Tuning a nanobody against a transposase domain

The starting design is a nanobody set against a largely helical patch on a Tn5 transposase dimerisation domain-containing protein from Lujinxingia vulgaris. All the structures and outcomes here are computer predictions, not measurements.

Target: MVAWNLLVIRYLGRNHEDVEASGWITPAQLAILRMKRPKIMKRKATAGRIMAAVASLGGHIKNNGPAGWQVLGRGWAHLLELEQGFLIAKQMMEEM

Starting design: EVQLVESGGGLVQAGGSLRLSCVASGITARLLFAAWYRQPPGNERDWVATIDGSKAQYADSVKGRFTVSRDNAKNTLYLQMNSLEPEDTATYYCWDGFRNIWGQGTLVTVSS

Predicted complex (target, then binder):
């Protein structure tokens, strides 16, 4: 099942790519995208950058044309897995 | 409350070196997932280097010239910048990835 947030991110990324869109992802997800795909994300979290970073996590290669639903879905699932690890690590750091 | 303070910036001739420091203040501050960014005059803040645990990644434009490192005992992130070029002129910022906080920046000017 495709997440509502991913549908919105894909729409905005394709049609309004320069719109600031960090409100459609969690703070942890934003930090992860910046850490894992900093060349794509830079500082400003535009919809185009978020979509491209998620697609890249799913294995998207720019030369293969626009990212499809399969690659975005894989990237989103990977992001959710990374988020769980990120939150555990953050909690452990704060407890030390 | 955690704050980041960058230092070590200044004026340097092309080919020179600088070492930037980012000190995390606060009793529980740690810089496990952290990065350096830079903002050239008139441009967007862009990524330079990331340290994620023990692994470092670099932007192509600085790879081989810059080295990021961390001293956990001092809660300090370093950026060693060698073979500086005028295009490296920018305000350099430290970013804490867990807390999503930024320092105030330190200016690096590289003259030809």
């Amino acid at each position: 099942m495709v997440a509502w947030n991913l549908l919105v991110i894909r729409y905005l990324g394709r049609n309004h790519e320069d719109v600031e869109a960090s409100g459609w992802i969690t703070p942890a997800q934003l930090a992860i995208l910046r850490m894992k795909r900093p060349k794509i994300m830079k500082r400003k979290a535009t919809a185009g950058r978020i979509m491209a970073a998620v697609a890249s996590l799913g294995g998207h290669i720019k030369n293969n044309g626009p990212a499809g639903w399969q690659v975005l879905g894989r990237g989103w699932a990977h992001l959710l897995e990374l988020e769980q690890g990120f939150l555990i690590a953050k909690q452990m750091m704060e407890e030390m | 409350e955690v704050q980041l303070v960058e230092s070590g910036g200044g004026l340097v001739q092309a080919g020179g070196s600088l070492r930037l420091s980012c000190v995390a203040s606060g009793i529980t501050a740690r810089l496990l997932f952290a990065a350096w960014y830079r903002q050239p005059p008139g441009n967007e803040r862009d990524w330079v280097a990331t340290i994620d645990g023990s692994k470092a990644q670099y932007a192509d434009s600085v790879k081989g010239r810059f080295t990021v490192s961390r001293d956990n005992a001092k809660n300090t992130l370093y950026l060693q910048m060698n073979s500086l070029e005028p295009e490296d002129t920018a305000t350099y910022y430290c970013w804490d990835g867990f807390r999503n906080i930024w320092g105030q920046g330190t200016l690096v000017t590289v003259s030809s």

Residues are numbered sequentially along each chain, not by an antibody scheme. In the nanobody's CDR3, F98 rests against target F86, A89, K90 and M93, W95 covers target A31, R34 and M35, and N100 hydrogen-bonds to target R34. Nanobody F33 in CDR1, with T50 and D52 in CDR2, gathers around target M35. The framework takes part too: W47 lies on target P38 and K39, while E44, D46 and D60 form salt bridges with target R49, K42 and K39, respectively.

Each design makes replacements in the nanobody and is compared with the template, the best design so far, which at first is the starting one.

1. Problem: In CDR3, G97 grazes target A31 and F86, and F98 lies against target F86, A89, K90 and M93. What do G97L and F98Y do together? Solution: Predicted affinity decreases sharply, and the model cannot place the nanobody reliably. The added bulk at 97 or the new hydroxyl at 98 may fit poorly, but the pair cannot tell us which. The template stays.

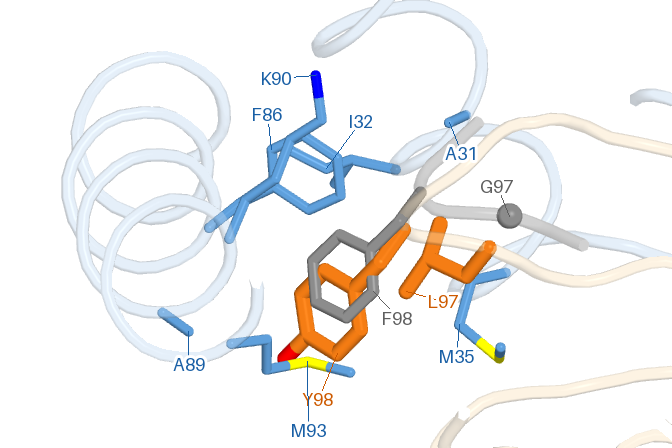
G97L and F98Y near target A31, F86 and M93, with old side chains gray, new ones orange and target residues blue. These views use one predicted model apiece and draw its polar contacts as dashes; the text follows the consensus of the predictions, so the two can differ.

2. Problem: I51, in CDR2, only brushes target M35. How does the smaller, more polar I51T fare? Solution: It is predicted to be very harmful, leaving no dependable binding geometry, and is dropped. So faint a contact does not explain the loss. Isoleucine here usually faces the nanobody's core, so it may be supporting the loop.

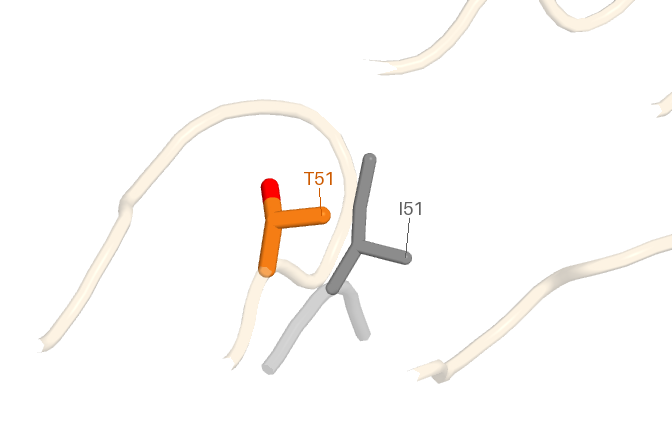
I51T, with no target residue near enough to draw.

3. Problem: A34, in CDR1, lightly touches target M35, while W95 in CDR3 covers target A31, R34 and M35. What follows from A34K with W95F? Solution: Computed binding goes far down, and no convincing complex forms. Lysine brings a positive charge toward an already basic surface, and phenylalanine covers less than tryptophan. Either could be responsible, and neither is kept.

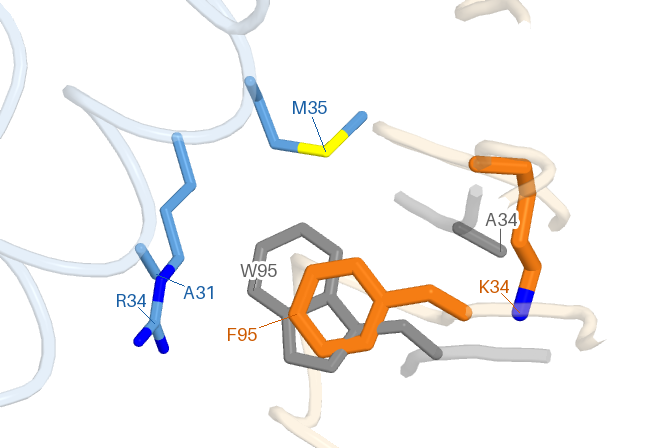
A34K and W95F beside target A31, R34 and M35.

4. Problem: L32, in CDR1, has no lasting target contact, and G97 just reaches target A31 and F86. What happens with L32I and G97I? Solution: The pair is predicted to weaken binding greatly, and the nanobody's position becomes uncertain. Isoleucine branches close to the backbone and might strain either loop. The template is unchanged.

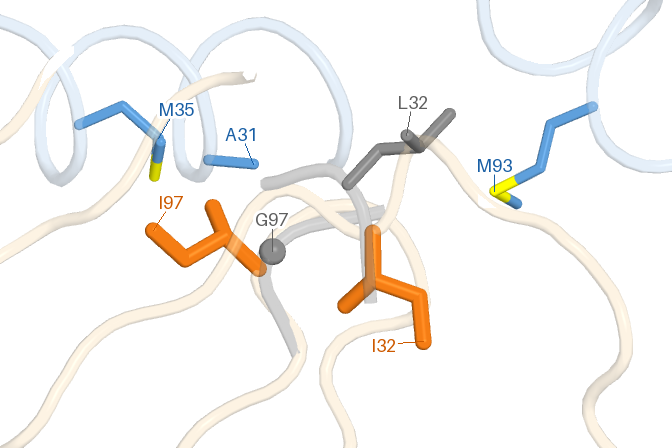
L32I and G97I laid onto the template's pose, near target A31, M35 and M93.

5. Problem: F33 leans on target M35, and N100 hydrogen-bonds to target R34. What is the effect of F33Q with N100D? Solution: Together they are predicted to be harmless but no help, so the template stays. Q33 still meets target M35, suggesting that a ring is not required there, while D100 finds no steady partner. Nanobody Q57 gains contact with target P38, but Y37 and D46 lose their packing on target K42, and E44 loses its bridge to target R49.

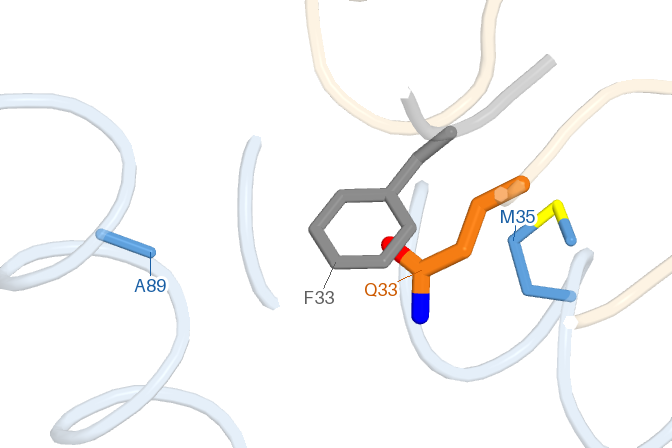
F33Q with target M35 and A89.

6. Problem: F98 sits against target F86, A89, K90 and M93. What does F98L do on its own? Solution: It is computed to be highly unfavorable, with no well-defined complex, and is set aside. Leucine is also hydrophobic, so this patch probably favors the breadth and flatness of the ring over oiliness alone.

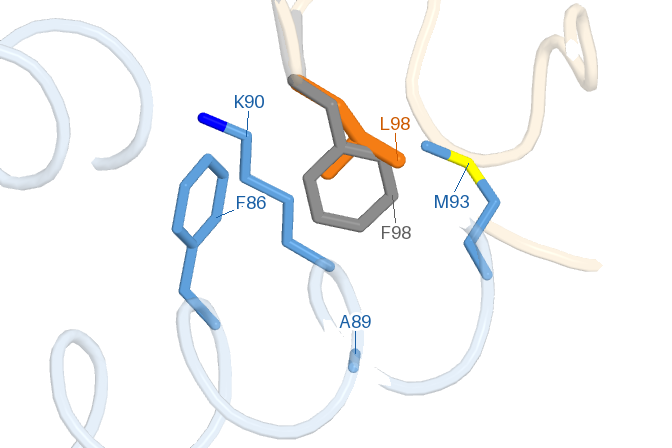
F98L laid onto the template's pose, against target F86, A89, K90 and M93.

7. Problem: R30, in CDR1, skims target M93 and M96. What if R30K accompanies F98L at the neighboring target F86 patch? Solution: Predicted affinity again decreases steeply, and the placement is unreliable. F98L does this much alone, so we learn only that R30K fails to rescue it. Neither goes forward.

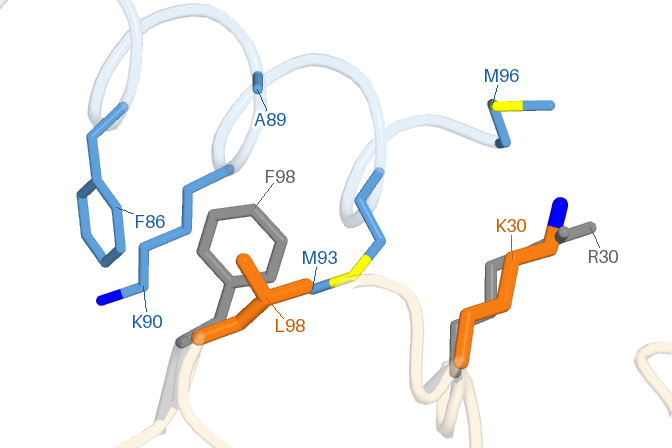
R30K and F98L laid onto the template's pose, near target F86, M93 and M96.

8. Problem: R99, in CDR3, makes glancing contact with target M93. How does R99K, which keeps the charge, compare? Solution: Computed binding is about level, and the template keeps its arginine. K99 forms a salt bridge with target E94. An exposed ion pair may gain little over the same charges surrounded by water.

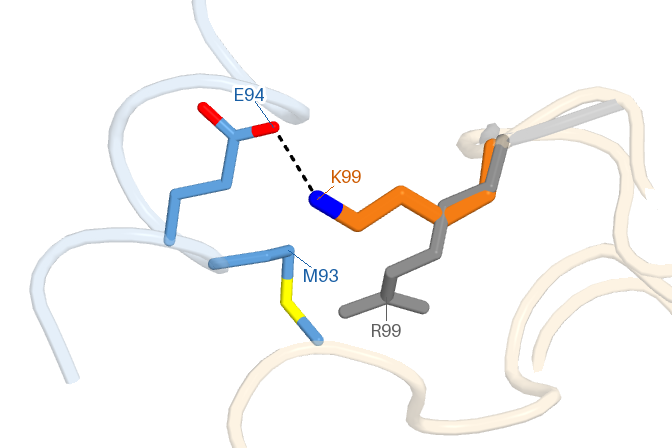
R99K beside target M93 and E94.

9. Problem: D52 rests on target M35. What comes of lengthening it by one carbon with D52E? Solution: The replacement is predicted to be helpful, and this design becomes the template. E52 keeps the contact with target M35 and adds a salt bridge to target K36. The extra reach probably lets one side chain do both jobs.

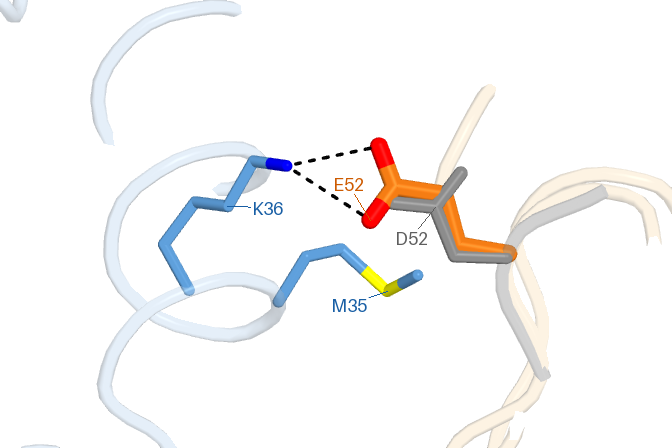
D52E beside target M35 and K36.

10. Problem: In the current template, T50 only grazes target M35 and P38, and F98 occupies the target F86 patch. What do T50I and F98M do? Solution: They are predicted to be severely harmful, with no trustworthy docking, and are discarded. Flexible methionine may be a poor substitute for the ring, though the larger residue at 50 could also contribute.

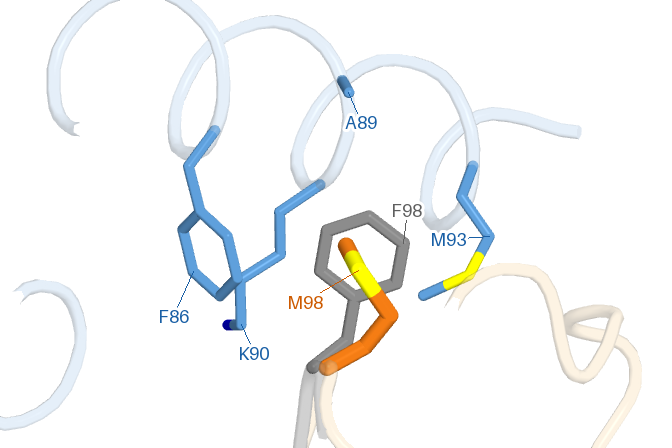
F98M laid onto the template's pose, against target F86, A89, K90 and M93.

11. Problem: E52 touches target M35 and pairs with target K36. How does hydrophobic E52L fare? Solution: Computed binding goes down drastically and the model finds no settled arrangement, so E52 stays. Leucine could suit a methionine neighbor but offers nothing to a lysine. Since aspartate works without the bridge, a negative or polar group probably matters here beyond that single pairing.

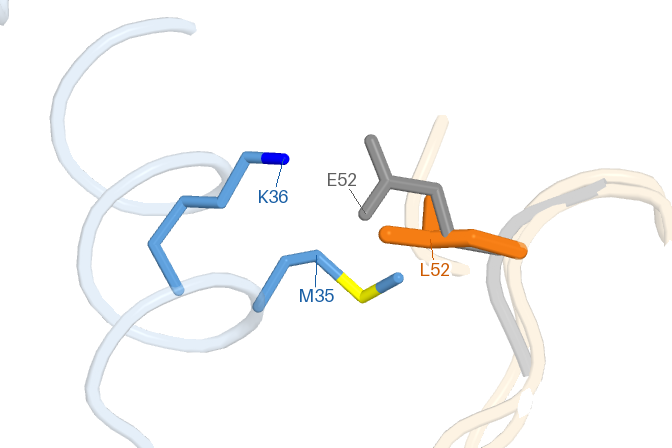
E52L laid onto the template's pose, near target M35 and K36.

12. Problem: A56, in CDR2, has no regular target contact, and G97 barely reaches target A31 and F86. What results from A56L with G97Y? Solution: Predicted affinity increases, and both replacements enter the template. Y97 spreads across target A31, I32, M35 and F86, while L56 makes no steady contact. Nanobody Y37 and W102 now lie against target R34, R45 gains a backbone hydrogen bond to target R43, and F33 eases off target M35. The ring filling a hydrophobic gap is the likelier cause, although it is not tested alone. Designs 1 and 4, with leucine or isoleucine here, carry other replacements, so they only hint that shape matters.

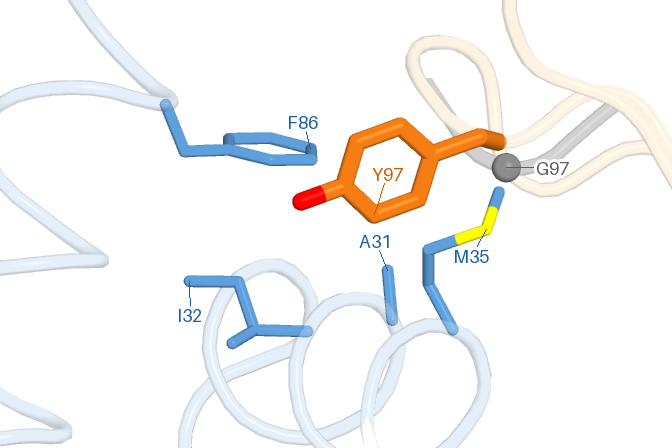
G97Y among target A31, I32, M35 and F86.

13. Problem: F98 now adds a backbone hydrogen bond to target K90 to its usual packing. With target E94 nearby, what does F98R do? Solution: It is predicted to weaken binding dramatically, leaving no credible complex, and F98 is retained. Arginine probably puts a charge onto a mostly nonpolar patch, next to the like-charged target K90.

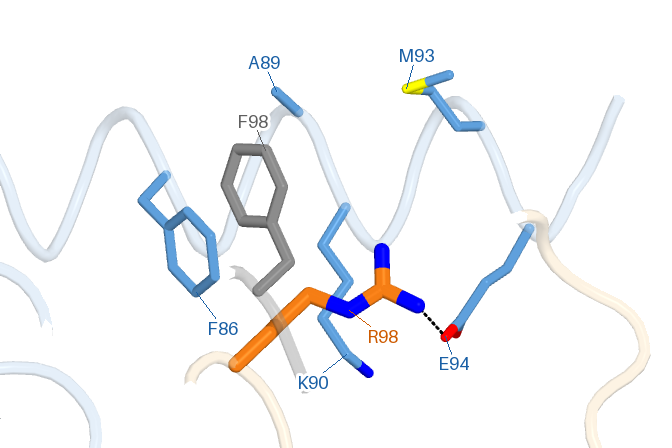
F98R near target F86, A89, K90, M93 and E94.

14. Problem: N100 hydrogen-bonds to target R34. What is the effect of N100L? Solution: It is computed to be unfavorable and is not adopted. L100 touches target P27 instead. Nanobody F33 regains target M35 and Y97 reaches target R34, but Y37, T50 and W95 lose contact with target R34, M35 and A31, respectively. The arginine seems to prefer a polar partner here.

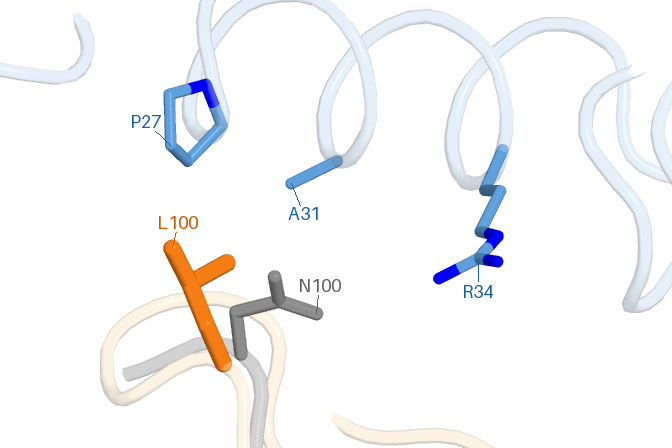
N100L near target P27, A31 and R34.

15. Problem: I51 brushes target M35, and F98 holds the target F86 patch. How do I51T and F98M fare on this template? Solution: Predicted affinity decreases, so the template stands. T51 still brushes target M35, and M98 covers the same patch without the backbone hydrogen bond. Nanobody Y37, N100 and W102 all let go of target R34. Both replacements appear in earlier designs with no stable placement, so the newer interface may be cushioning them.

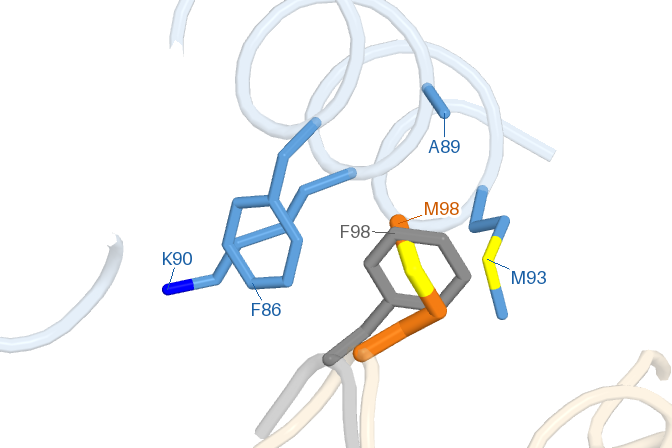
F98M against target F86, A89, K90 and M93.

16. Problem: T28 in CDR1 and S54 in CDR2 make no steady target contact, F33 now only grazes target M35, and N100 hydrogen-bonds to target R34. What do T28G, F33G, S54D and N100D do together? Solution: They are predicted to strengthen binding, and all four join the template. D100 forms a salt bridge with target R34, G33 barely meets target M35, and G28 and D54 stay clear. Nanobody L32 and R99 settle on target M93 and R30 on target M96, while R45 loses its backbone hydrogen bond. The bridge may help, as may a more flexible CDR1, but no replacement can take sole credit. In design 5, D100 forms no such bridge, so its surroundings seem to matter.

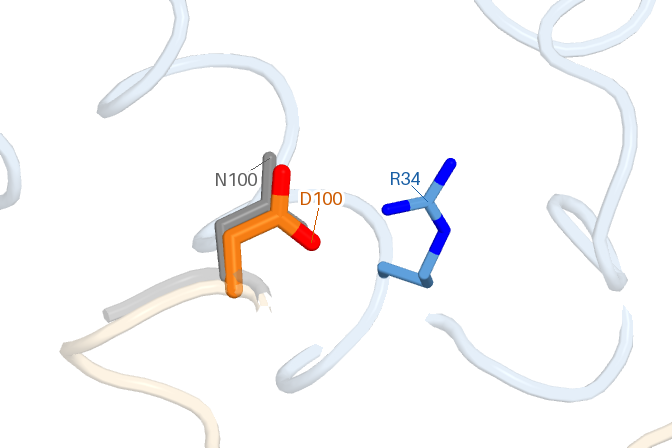
N100D beside target R34.

17. Problem: R30 rests on target M96 and L32 on target M93, A34 grazes target M35, and Y97 covers target A31, I32, M35 and F86. What follows from R30L, L32Y, A34T and Y97F? Solution: Computed binding goes down, and the template is kept. L30, T34 and F97 preserve the old contacts, but Y32 leaves target M93, as does nanobody R99. That lost packing is a plausible cause, though the four replacements cannot be separated.

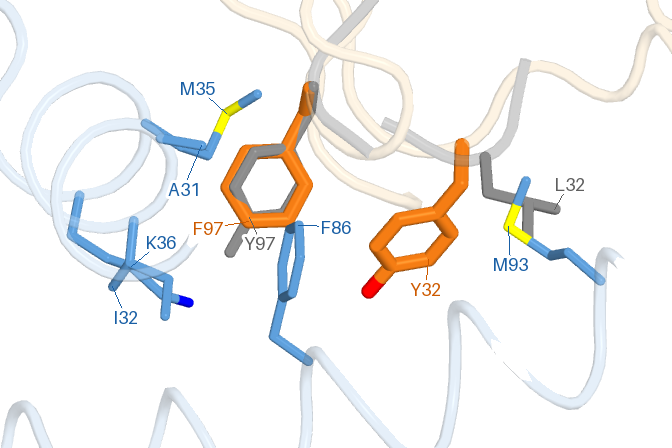
L32Y and Y97F near target A31, I32, M35, F86 and M93.

The best overall is design 16, which carries T28G, F33G, D52E, S54D, A56L, G97Y and N100D. Its interface is modelled with confidence, and its predicted binding is far stronger than the starting design's.

Final design: EVQLVESGGGLVQAGGSLRLSCVASGIGARLLGAAWYRQPPGNERDWVATIEGDKLQYADSVKGRFTVSRDNAKNTLYLQMNSLEPEDTATYYCWDYFRDIWGQGTLVTVSS

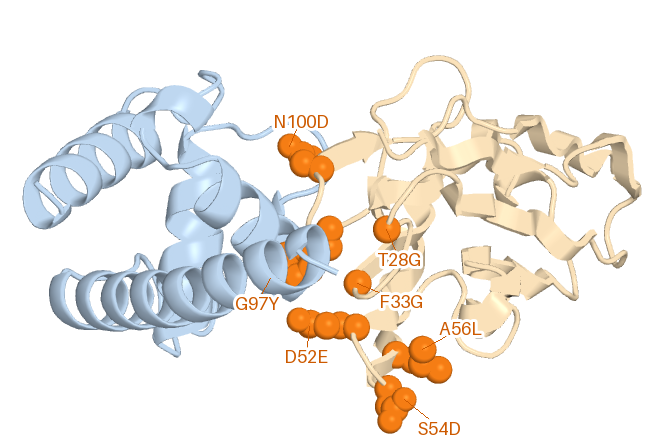
The whole final complex, with the target pale blue, the nanobody pale orange and side chains that differ from the start as orange spheres.

The predictions favor an aromatic center in CDR3. Nanobody F98 serves the patch of target F86, A89, K90 and M93, and every design that replaces it, whether with leucine, arginine, methionine or tyrosine, is computed to be worse, though only the first two are tested alone. Beside it, Y97 and W95 cover the helix bearing target A31 and M35, while L32, R99 and R30 extend the packing to target M93 and M96.

Around that center, the predictions favor acids facing the target's basic residues: glutamate at 52 for target K36, probably aspartate at 100 for target R34, and the framework's E44, D46 and D60 for target R49, K42 and K39. They argue against leucine at 52 or 100, a positive charge at 98, and threonine in place of I51, even though that residue hardly touches the target.